# Editing a minibinder against single-stranded DNA-binding protein

The target is single-stranded DNA-binding protein.

Target sequence: MVKRYSHTAIVTIQSCQLVKGEWVAGKPTEIEVAGQYYPSNSGQQLKRNVDGREFIVHGEFSTKARPVENARHIRIDSIALDVDIISWEPFQTHSVIYV

Starting binder sequence: SEDEYDRDFNALFREFLSAYLNGDRRRMIELLANLDVASPGQMYFVVGLLIDRILEVLGIEDEGRIAEIEAYLSSVKEDALVEWRRLRQ

The predicted pose of the binder on its target:
Amino acid sequence: MVKRYSHTAIVTIQSCQLVKGEWVAGKPTEIEVAGQYYPSNSGQQLKRNVDGREFIVHGEFSTKARPVENARHIRIDSIALDVDIISWEPFQTHSVIYV
Amino acid sequence: SEDEYDRDFNALFREFLSAYLNGDRRRMIELLANLDVASPGQMYFVVGLLIDRILEVLGIEDEGRIAEIEAYLSSVKEDALVEWRRLRQ
């Protein structure tokens, strides 16, 4: 059987806990996500996250996994990618992690 | 849950497989050009999923046939990218 997924990503999920009325970072969780990374070679794109800040997008990781809340970091050892996540956005048949 | 992704992909696959089996290149291009994708890389990803599923459903394991199918569908994808860009103007 032929597979089109050539990259395995480790995505870090940041948990938060309420301690004495203040939100503090909890222990991060890592999940494995199969997909494919594509660099944005022909054009870096400005992208606005949910808080309104604009970012320059350098690449996309497409996957069949659904977006996970509080995903903060993505690492793909096979291509030496180790960067913060701009956003994880759903599409009709897949989702995309922008970096 | 993941059920909606699977249902939407399966609906696309049914139409694409039918077009592929009938040699309906224009229909294949239309299906790909109207994909819910925001970049060429996303189209490459979805076409890869379609190719994998075609090979699985048809039980194709011969490397020569796989290469021929990949080359053909890659040419369809390139035509679909031209149309996809036109539709986004």
């Amino acid at each position: 059987m032929v597979k089109r997924y050539s990259h395995t990503a480790i995505v870090t999920i940041q948990s938060c806990q309420l301690v004495k009325g203040e939100w503090v970072a909890g222990k991060p969780t890592e999940i494995e996500v199969a997909g494919q990374y594509y660099p944005s070679n022909s054009g870096q794109q400005l992208k606005r996250n949910v808080d309104g800040r604009e970012f320059i997008v350098h690449g996309e990781f497409s996957t069949k996994a659904r977006p996970v809340e509080n995903a903060r970091h993505i690492r793909i050892d096979s291509i030496a990618l180790d960067v913060d996540i701009i956003s994880w956005e759903p599409f009709q048949t897949h989702s995309v992690i922008y970096v | 849950s993941e059920d909606e992704y699977d249902r939407d992909f399966n609906a696309l696959f049914r139409e694409f497989l039918s077009a592929y089996l009938n040699g309906d290149r224009r229909r294949m291009i239309e299906l790909l050009a109207n994909l819910d994708v925001a970049s060429p890389g996303q189209m490459y990803f979805v076409v890869g999923l379609l190719i994998d599923r075609i090979l699985e459903v048809l039980g194709i394991e011969d490397e020569g046939r796989i290469a021929e199918i990949e080359a053909y569908l890659s040419s369809v994808k390139e035509d679909a990218l031209v149309e996809w860009r036109r539709l986004r103007q």

Every complex described here is a computed model, and every binding outcome is a prediction rather than a measurement.

## Step 1: G41S

G41S replaces a glycine in the binder's helix 3 with serine. Compared with the starting design, our first baseline, the variant is predicted to bind tighter.

Glycine only grazes target Y38, whereas serine rests against it. Farther along the helix, binder F45 also gains contact with Y38, and binder V46 meets target H94. A small side chain may fill spare room here while steadying the helix better than flexible glycine does. G41S joins the baseline.

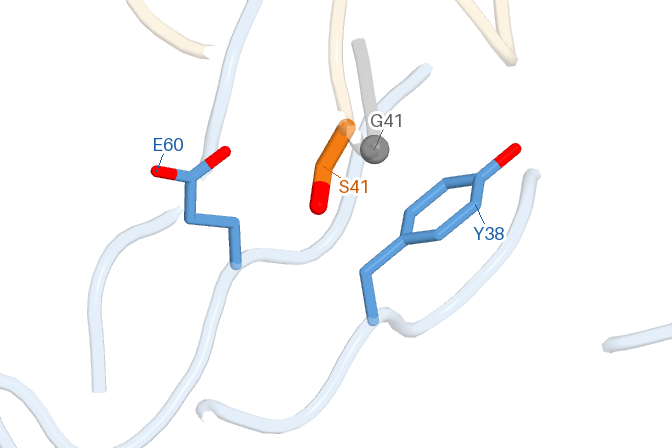
G41S beside target Y38 and E60, with the old side chain in gray, the new one in orange and target residues in blue. Throughout, dashed lines are the polar contacts of just the one model drawn; the description keeps to bonds found in a majority of the models.

## Step 2: D36L

D36L puts leucine in place of an aspartate in the binder loop before helix 3. The variant shows poorer predicted binding.

Aspartate lies against target F91 and Q92 and hydrogen-bonds to the Q92 backbone. Leucine still touches Q92 but loses both the bond and F91, and binder V46 parts from target H94. The position seems to need a polar partner for that backbone more than added hydrophobic surface, so D36 stays.

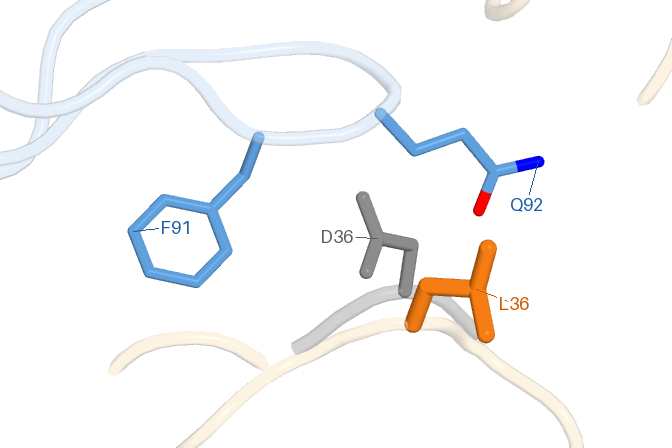
D36L with target F91 and Q92.

## Step 3: F45S

F45S exchanges a phenylalanine in binder helix 3 for serine. The predicted direction for binding is steeply downward.

In the baseline, F45 nestles among target Y5, Q36, Y38, S62, T63 and H94, and its backbone hydrogen-bonds to target Y5. With serine, the binder cannot be placed reliably on the target. The ring probably anchors the interface by covering a surface far too broad for a short polar side chain. F45 is kept.

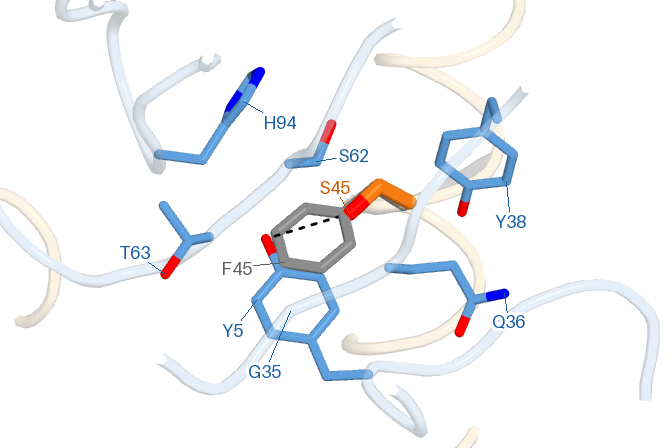
F45S among target Y5, G35, Q36, Y38, S62, T63 and H94.

## Step 4: D36N

D36N turns the binder's loop aspartate into its neutral amide. If this edit is made, binding is likely to be poorer.

Asparagine has a backbone hydrogen bond with target Q92 but lacks aspartate's packing against F91 and Q92. Binder V46 also loses target H94, and binder R53 comes near target K64, bringing positive charges together. Since asparagine is nearly the same size, the result suggests that the carboxylate itself helps seat the loop. The baseline is unchanged.

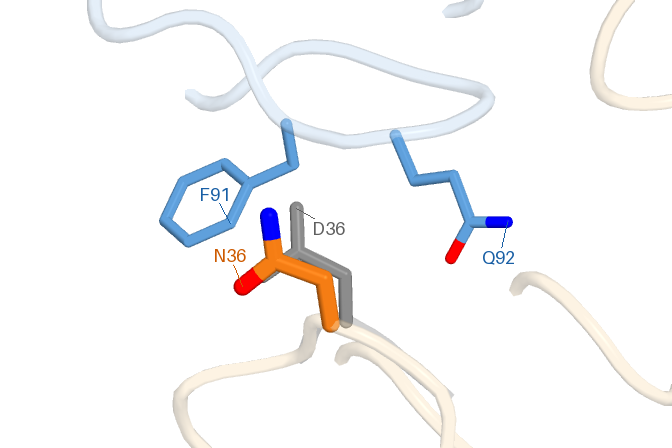
D36N next to target F91 and Q92.

## Step 5: D36H and V46D

This step combines D36H in the binder loop with V46D in helix 3. The expected effect on affinity is strongly detrimental.

The baseline uses D36 to engage target F91 and Q92, and V46 to touch target H94. The variant yields no trustworthy arrangement from which to read new contacts. Histidine may disturb the loop, and aspartate may place a charge where it is poorly hydrated, but their effects cannot be separated. Neither edit is retained.

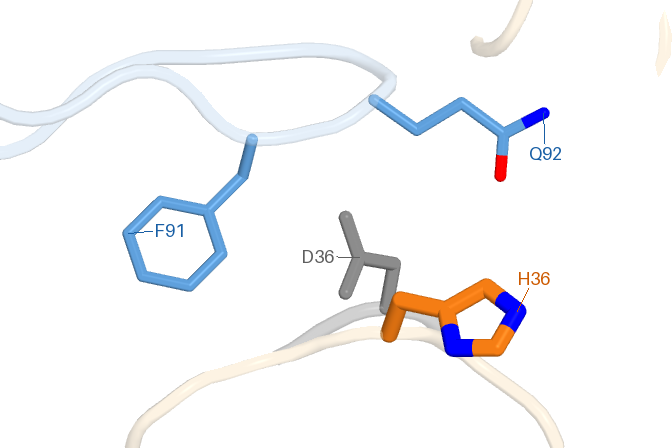
D36H near target F91 and Q92, with the variant laid onto the earlier design's pose.

## Step 6: L49Q

L49Q introduces glutamine at a leucine position in binder helix 3. Following this edit, predicted binding is reduced.

Leucine packs against target Y5 and K64. Glutamine keeps the tyrosine contact and adds a hydrogen bond to it, but loses K64, while binder V46 loses target H94. New contacts, from binder Y5 to target S95 and from binder F45 to target K64, do not compensate. The hydrogen bond may not repay the cost of taking an amide out of water. L49 remains.

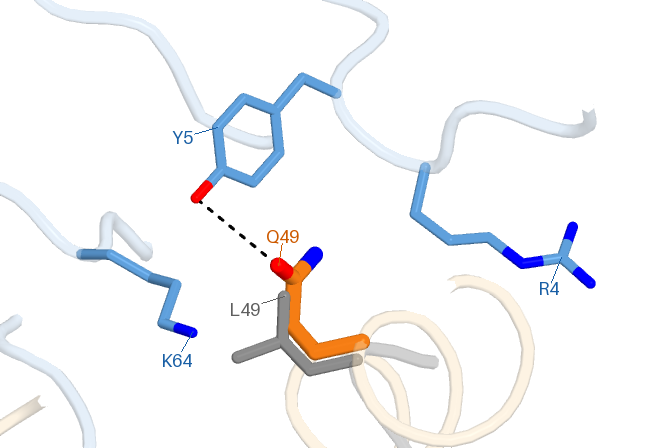
L49Q with target R4, Y5 and K64.

## Step 7: Q42Y

Q42Y replaces a glutamine in binder helix 3 with tyrosine. Against the baseline, the variant is predicted to bind far more weakly.

Glutamine does two jobs, packing against target F91 and V96 while hydrogen-bonding to target H94 and Y98. No dependable bound structure emerges with tyrosine. Its rigid ring probably cannot reproduce the fit of a slender amide that both donates and accepts hydrogen bonds. Q42 stays.

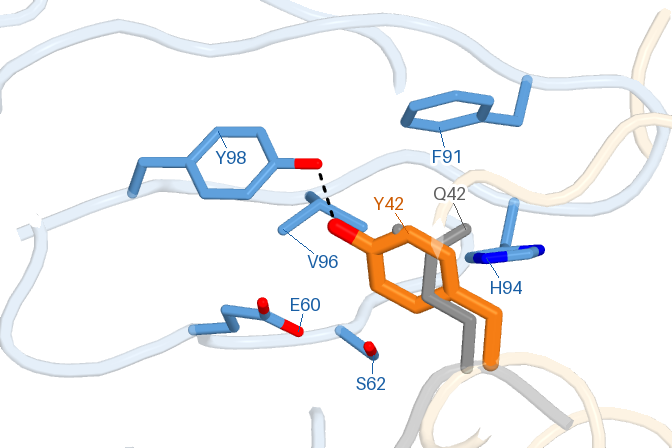
Q42Y among target E60, S62, F91, H94, V96 and Y98.

## Step 8: Y5Q

Y5Q changes the binder's own Y5, in helix 1, to glutamine. The variant shows better predicted binding.

Tyrosine leans on target R66, Q92 and H94. Glutamine instead contacts target T93 and H94 and hydrogen-bonds to the H94 backbone. Binder L49 also gains a backbone hydrogen bond to target Y5. The flexible amide may suit this target loop because it can reach a main-chain partner. Y5Q is carried forward alongside G41S.

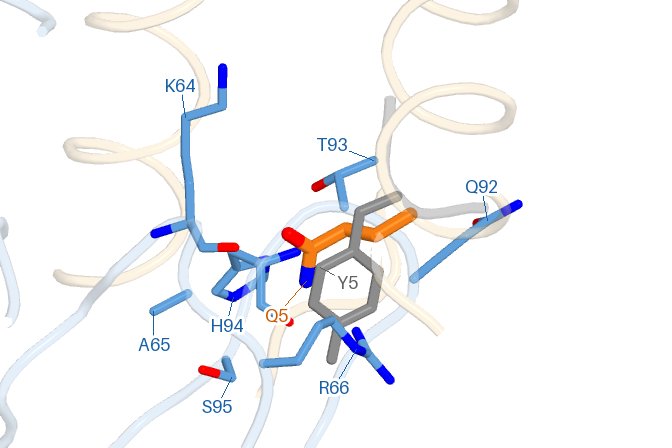
Binder Y5Q near target K64, R66, Q92, T93 and H94.

## Step 9: Q5F

Q5F places phenylalanine at the same helix 1 position. Predicted binding moves neither up nor down to any clear degree.

The ring gives up glutamine's hydrogen bond and spreads across target K64, R66, P90, Q92, T93, H94 and S95. Binder V46 loses target H94, and binder L49 loses its backbone bond to target Y5. Broader packing may balance these losses, so an aromatic ring alone does not explain tyrosine's poorer showing. The baseline keeps Q5.

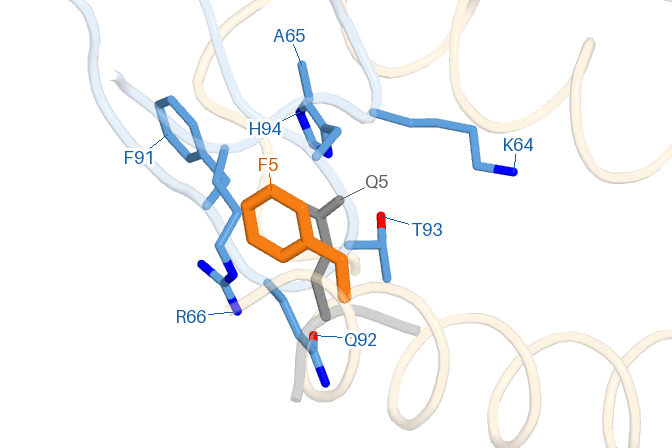
Q5F beside target K64, R66, Q92, T93 and H94.

## Step 10: L49V

L49V shortens a hydrophobic side chain in binder helix 3. If this edit is made, binding is likely to be comparable.

Valine still touches target Y5, though the backbone bond to it and the contact with target K64 disappear. In helix 1, binder E2 reaches target R66, Q5 bonds to the target K64 backbone, and D8 bonds to target Q92. Read with L49Q, this suggests that nonpolar character matters more here than length. L49 stays in the baseline.

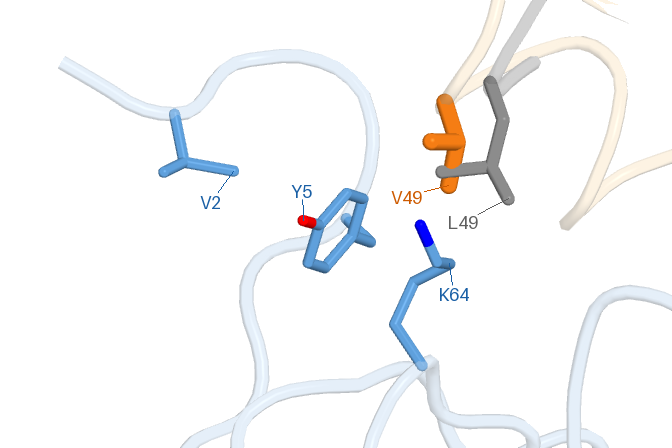
L49V with target V2, Y5 and K64.

## Step 11: E15S and Y44D

This step pairs E15S in binder helix 1 with Y44D in helix 3. The expected effect on affinity is beneficial.

Position 15 has no persistent target contact before or after. At position 44, tyrosine simply packs against target Y38, while aspartate also hydrogen-bonds to it. Binder Q5 switches its bond from the backbone of target H94 to that of K64, binder E2 meets target R66, and binder D8 bonds to target Q92. Binder I51 loses target R4, and binder L49 loses its backbone bond to target Y5.

A carboxylate is a good acceptor for a tyrosine hydroxyl, which offers a plausible explanation, but neither edit is tested alone. Both enter the baseline.

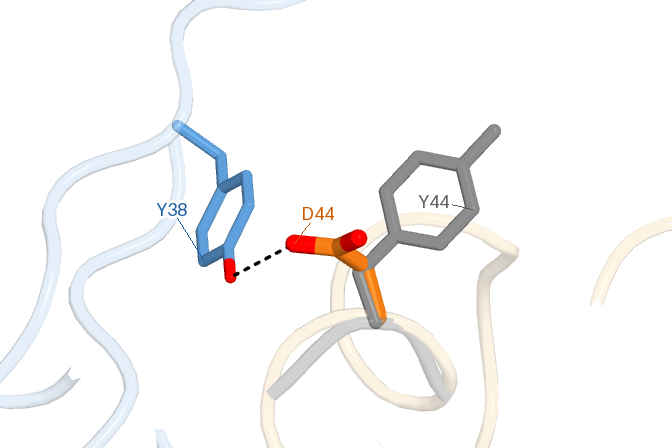
Y44D beside target Y38.

## Step 12: Q42L

Q42L substitutes leucine for the glutamine in binder helix 3. Following this edit, predicted binding is sharply reduced.

Leucine could in principle cover target F91 and V96, but its side chain cannot make glutamine's hydrogen bonds to target H94 and Y98. As with tyrosine, the binder's placement becomes uncertain. Because leucine is close to glutamine in size, the two results point to a need for precisely placed polar atoms. Q42 is retained.

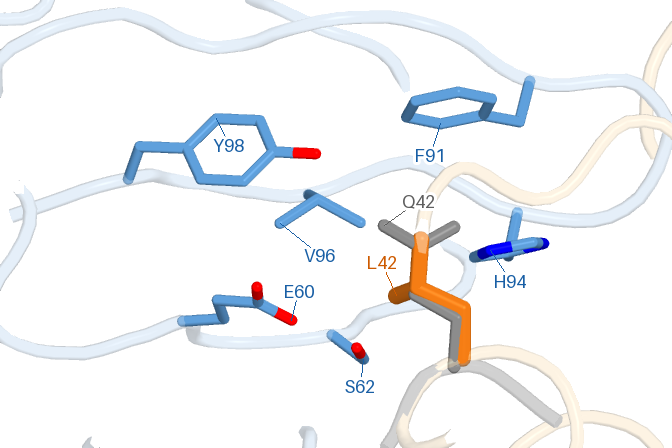
Q42L among target E60, S62, F91, H94, V96 and Y98.

## Step 13: Q5Y and S41P

Q5Y restores tyrosine in binder helix 1, and S41P puts proline in helix 3. Relative to the baseline, the variant is predicted to bind more weakly.

Tyrosine trades the hydrogen bond to the target K64 backbone for wider packing, including target A65, R66, Q92 and S95. Proline keeps target Y38 and adds E60. Binder D3 and D6 form salt bridges with target R66 and K64 respectively, while binder E2 loses R66 and binder D8 loses its bond to target Q92.

Added contacts thus do not guarantee a better prediction. Step 8 makes tyrosine a suspect, but proline's share is unknown. Neither edit is kept.

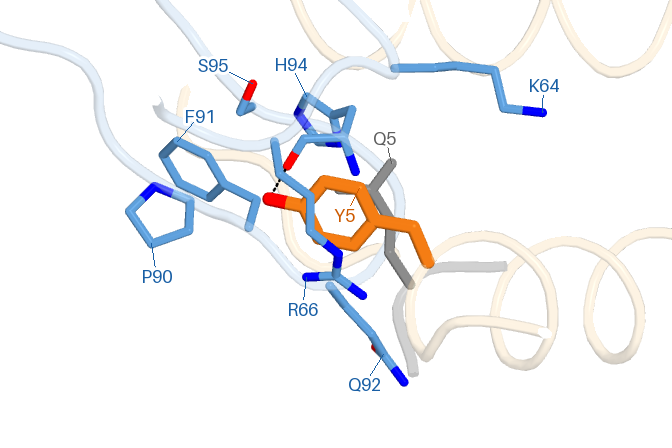
Q5Y near target K64, R66, Q92, H94 and S95.

## Step 14: G48D

G48D gives a glycine position in binder helix 3 an acidic side chain. The predicted direction for binding is downward.

Glycine scarcely reaches target R4. Aspartate packs against it but forms no salt bridge, despite the opposite charges. Meanwhile, the hydrogen bonds from binder D44 to target Y38 and from binder D8 to target Q92 are lost. The new carboxylate may crowd or repel D44, one helical turn away. G48 stays.

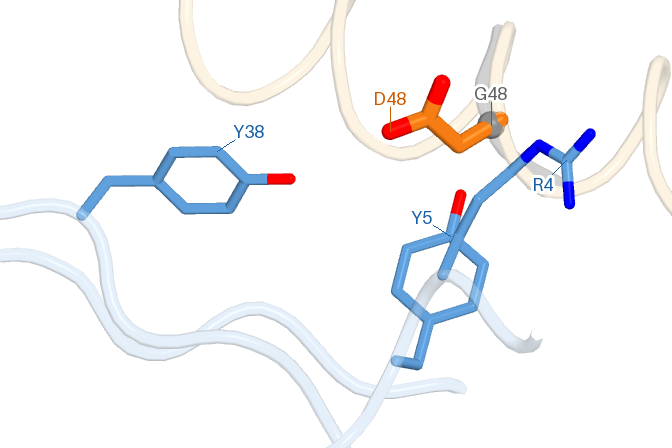
G48D with target R4, Y5 and Y38.

## Step 15: S1Q

S1Q lengthens the binder's N-terminal residue. With this edit, binding is likely to stay about the same.

Serine only brushes target R66, and glutamine finds no lasting partner. Binder E2 also loses its contact with R66, which suggests that this tip of the chain contributes little. The edit is not carried forward.

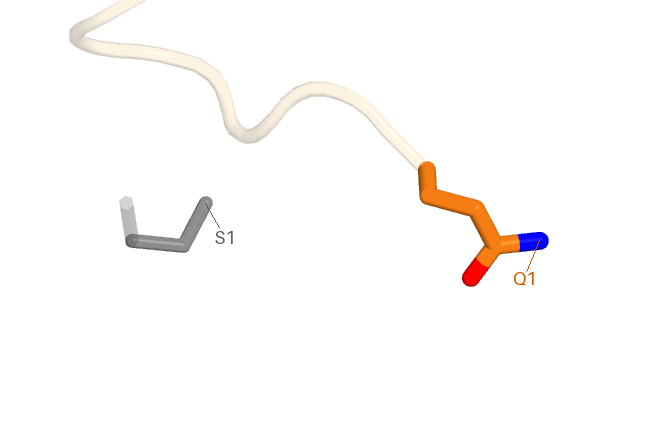
S1Q with the old binder laid onto the new pose and no target residue close enough to draw.

## Step 16: Q5Y and D44Y

Q5Y and D44Y return the starting tyrosines to binder helices 1 and 3. The expected effect on affinity is severely detrimental.

At position 5, the ring touches target R66, P67, P90, T93, H94 and S95 but lacks glutamine's bond to the K64 backbone. At position 44, packing against target Y38 survives without the hydrogen bond. Binder F45 loses its backbone bond to Y38, and binder D8 its bond to target Q92.

S15 is still present, so it cannot offset these reversions. The result supports a role for the polar contacts without dividing the loss between the edits. Q5 and D44 remain.

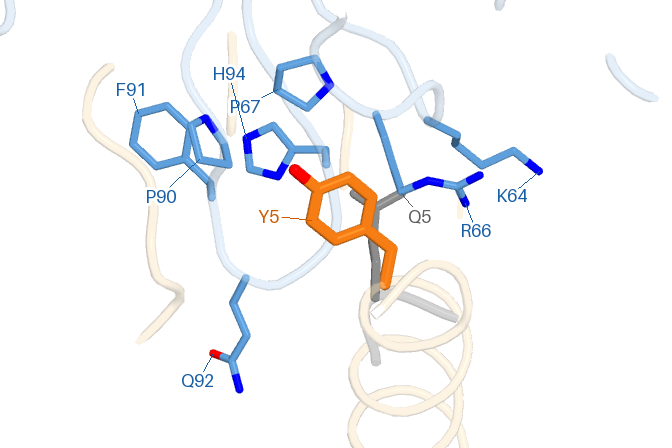
Q5Y beside target K64, R66, P67, P90 and H94.

## Step 17: D36N and S39H

D36N and S39H both alter the binder loop before helix 3. Following these edits, predicted binding is greatly reduced.

In the baseline, D36 holds target F91 and Q92, and S39 hydrogen-bonds to target E60. The variant docks differently, with N36 making no stable contact and H39 lying against target Y38. D36N is already unfavorable alone on an earlier baseline, and replacing the small serine may remove another tether that orients the loop. Both edits are set aside.

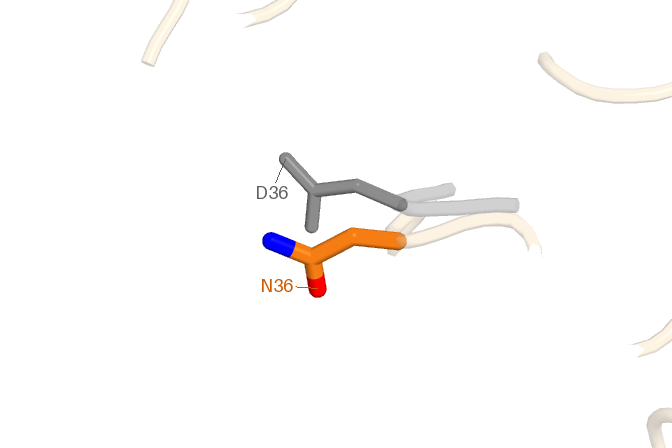
D36N with the old binder laid onto the new pose and no target residue near enough to show.

## Step 18: D52N

D52N removes a negative charge from binder helix 3. The variant and the baseline are predicted to bind about equally well.

Aspartate packs against target R4 and hydrogen-bonds to its backbone, while asparagine keeps only the packing. Neither the charge nor that bond appears essential here, although the same substitution is costly at binder position 36. The baseline keeps D52.

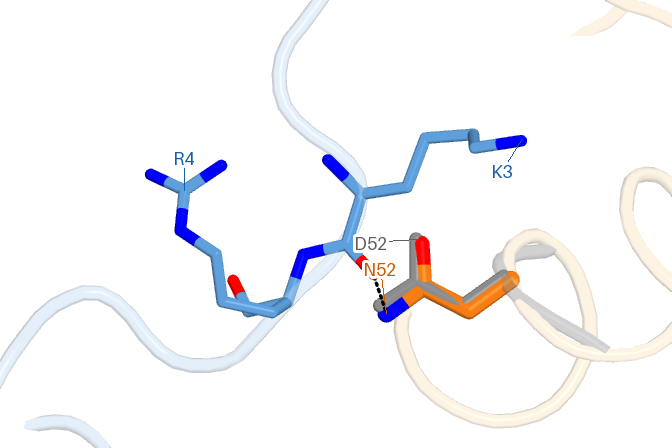
D52N with target K3 and R4.

## The resulting design

The best design carries Y5Q, E15S, G41S and Y44D, and is predicted to bind far better than the start.

Final binder sequence: SEDEQDRDFNALFRSFLSAYLNGDRRRMIELLANLDVASPSQMDFVVGLLIDRILEVLGIEDEGRIAEIEAYLSSVKEDALVEWRRLRQ

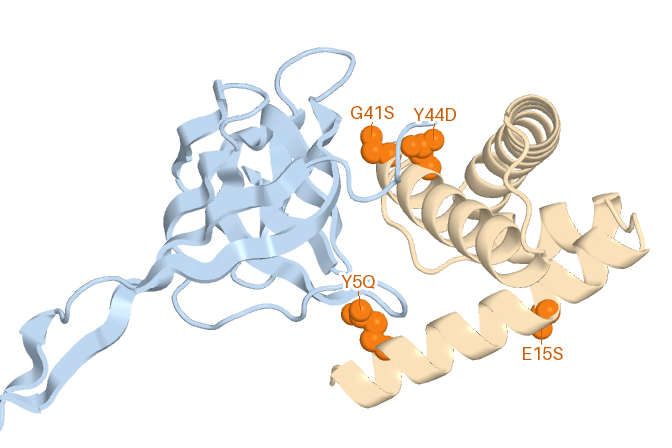
The whole final complex, with the target in pale blue, the binder in pale orange and side chains that differ from the start as orange spheres.

## What this target wants from a binder

The predictions favor an interface built on binder helix 3 and the loop before it. Position 45 calls for a large ring against the target surface around Y5, Y38 and H94. Position 42 calls for glutamine, whose amide reaches target H94 and Y98. In the loop, aspartate is preferred at 36 for target F91 and Q92. Serine at 39 supplies a bond to target E60, though it is never edited alone.

Around this core, the models favor serine over glycine at binder position 41, glycine over aspartate at 48, and nonpolar leucine or valine at 49. Glutamine or phenylalanine suits position 5. Aspartate at 44 appears to suit target Y38, on evidence from paired edits only. Positions 1 and 52 tolerate the polar replacements tried.

The predictions argue against shrinking binder F45 to serine, replacing the Q42 amide with a hydrophobic or aromatic group, removing the D36 carboxylate, putting glutamine at 49 or returning tyrosine to 5. They favor matching each side chain to its local partners over simply adding contacts.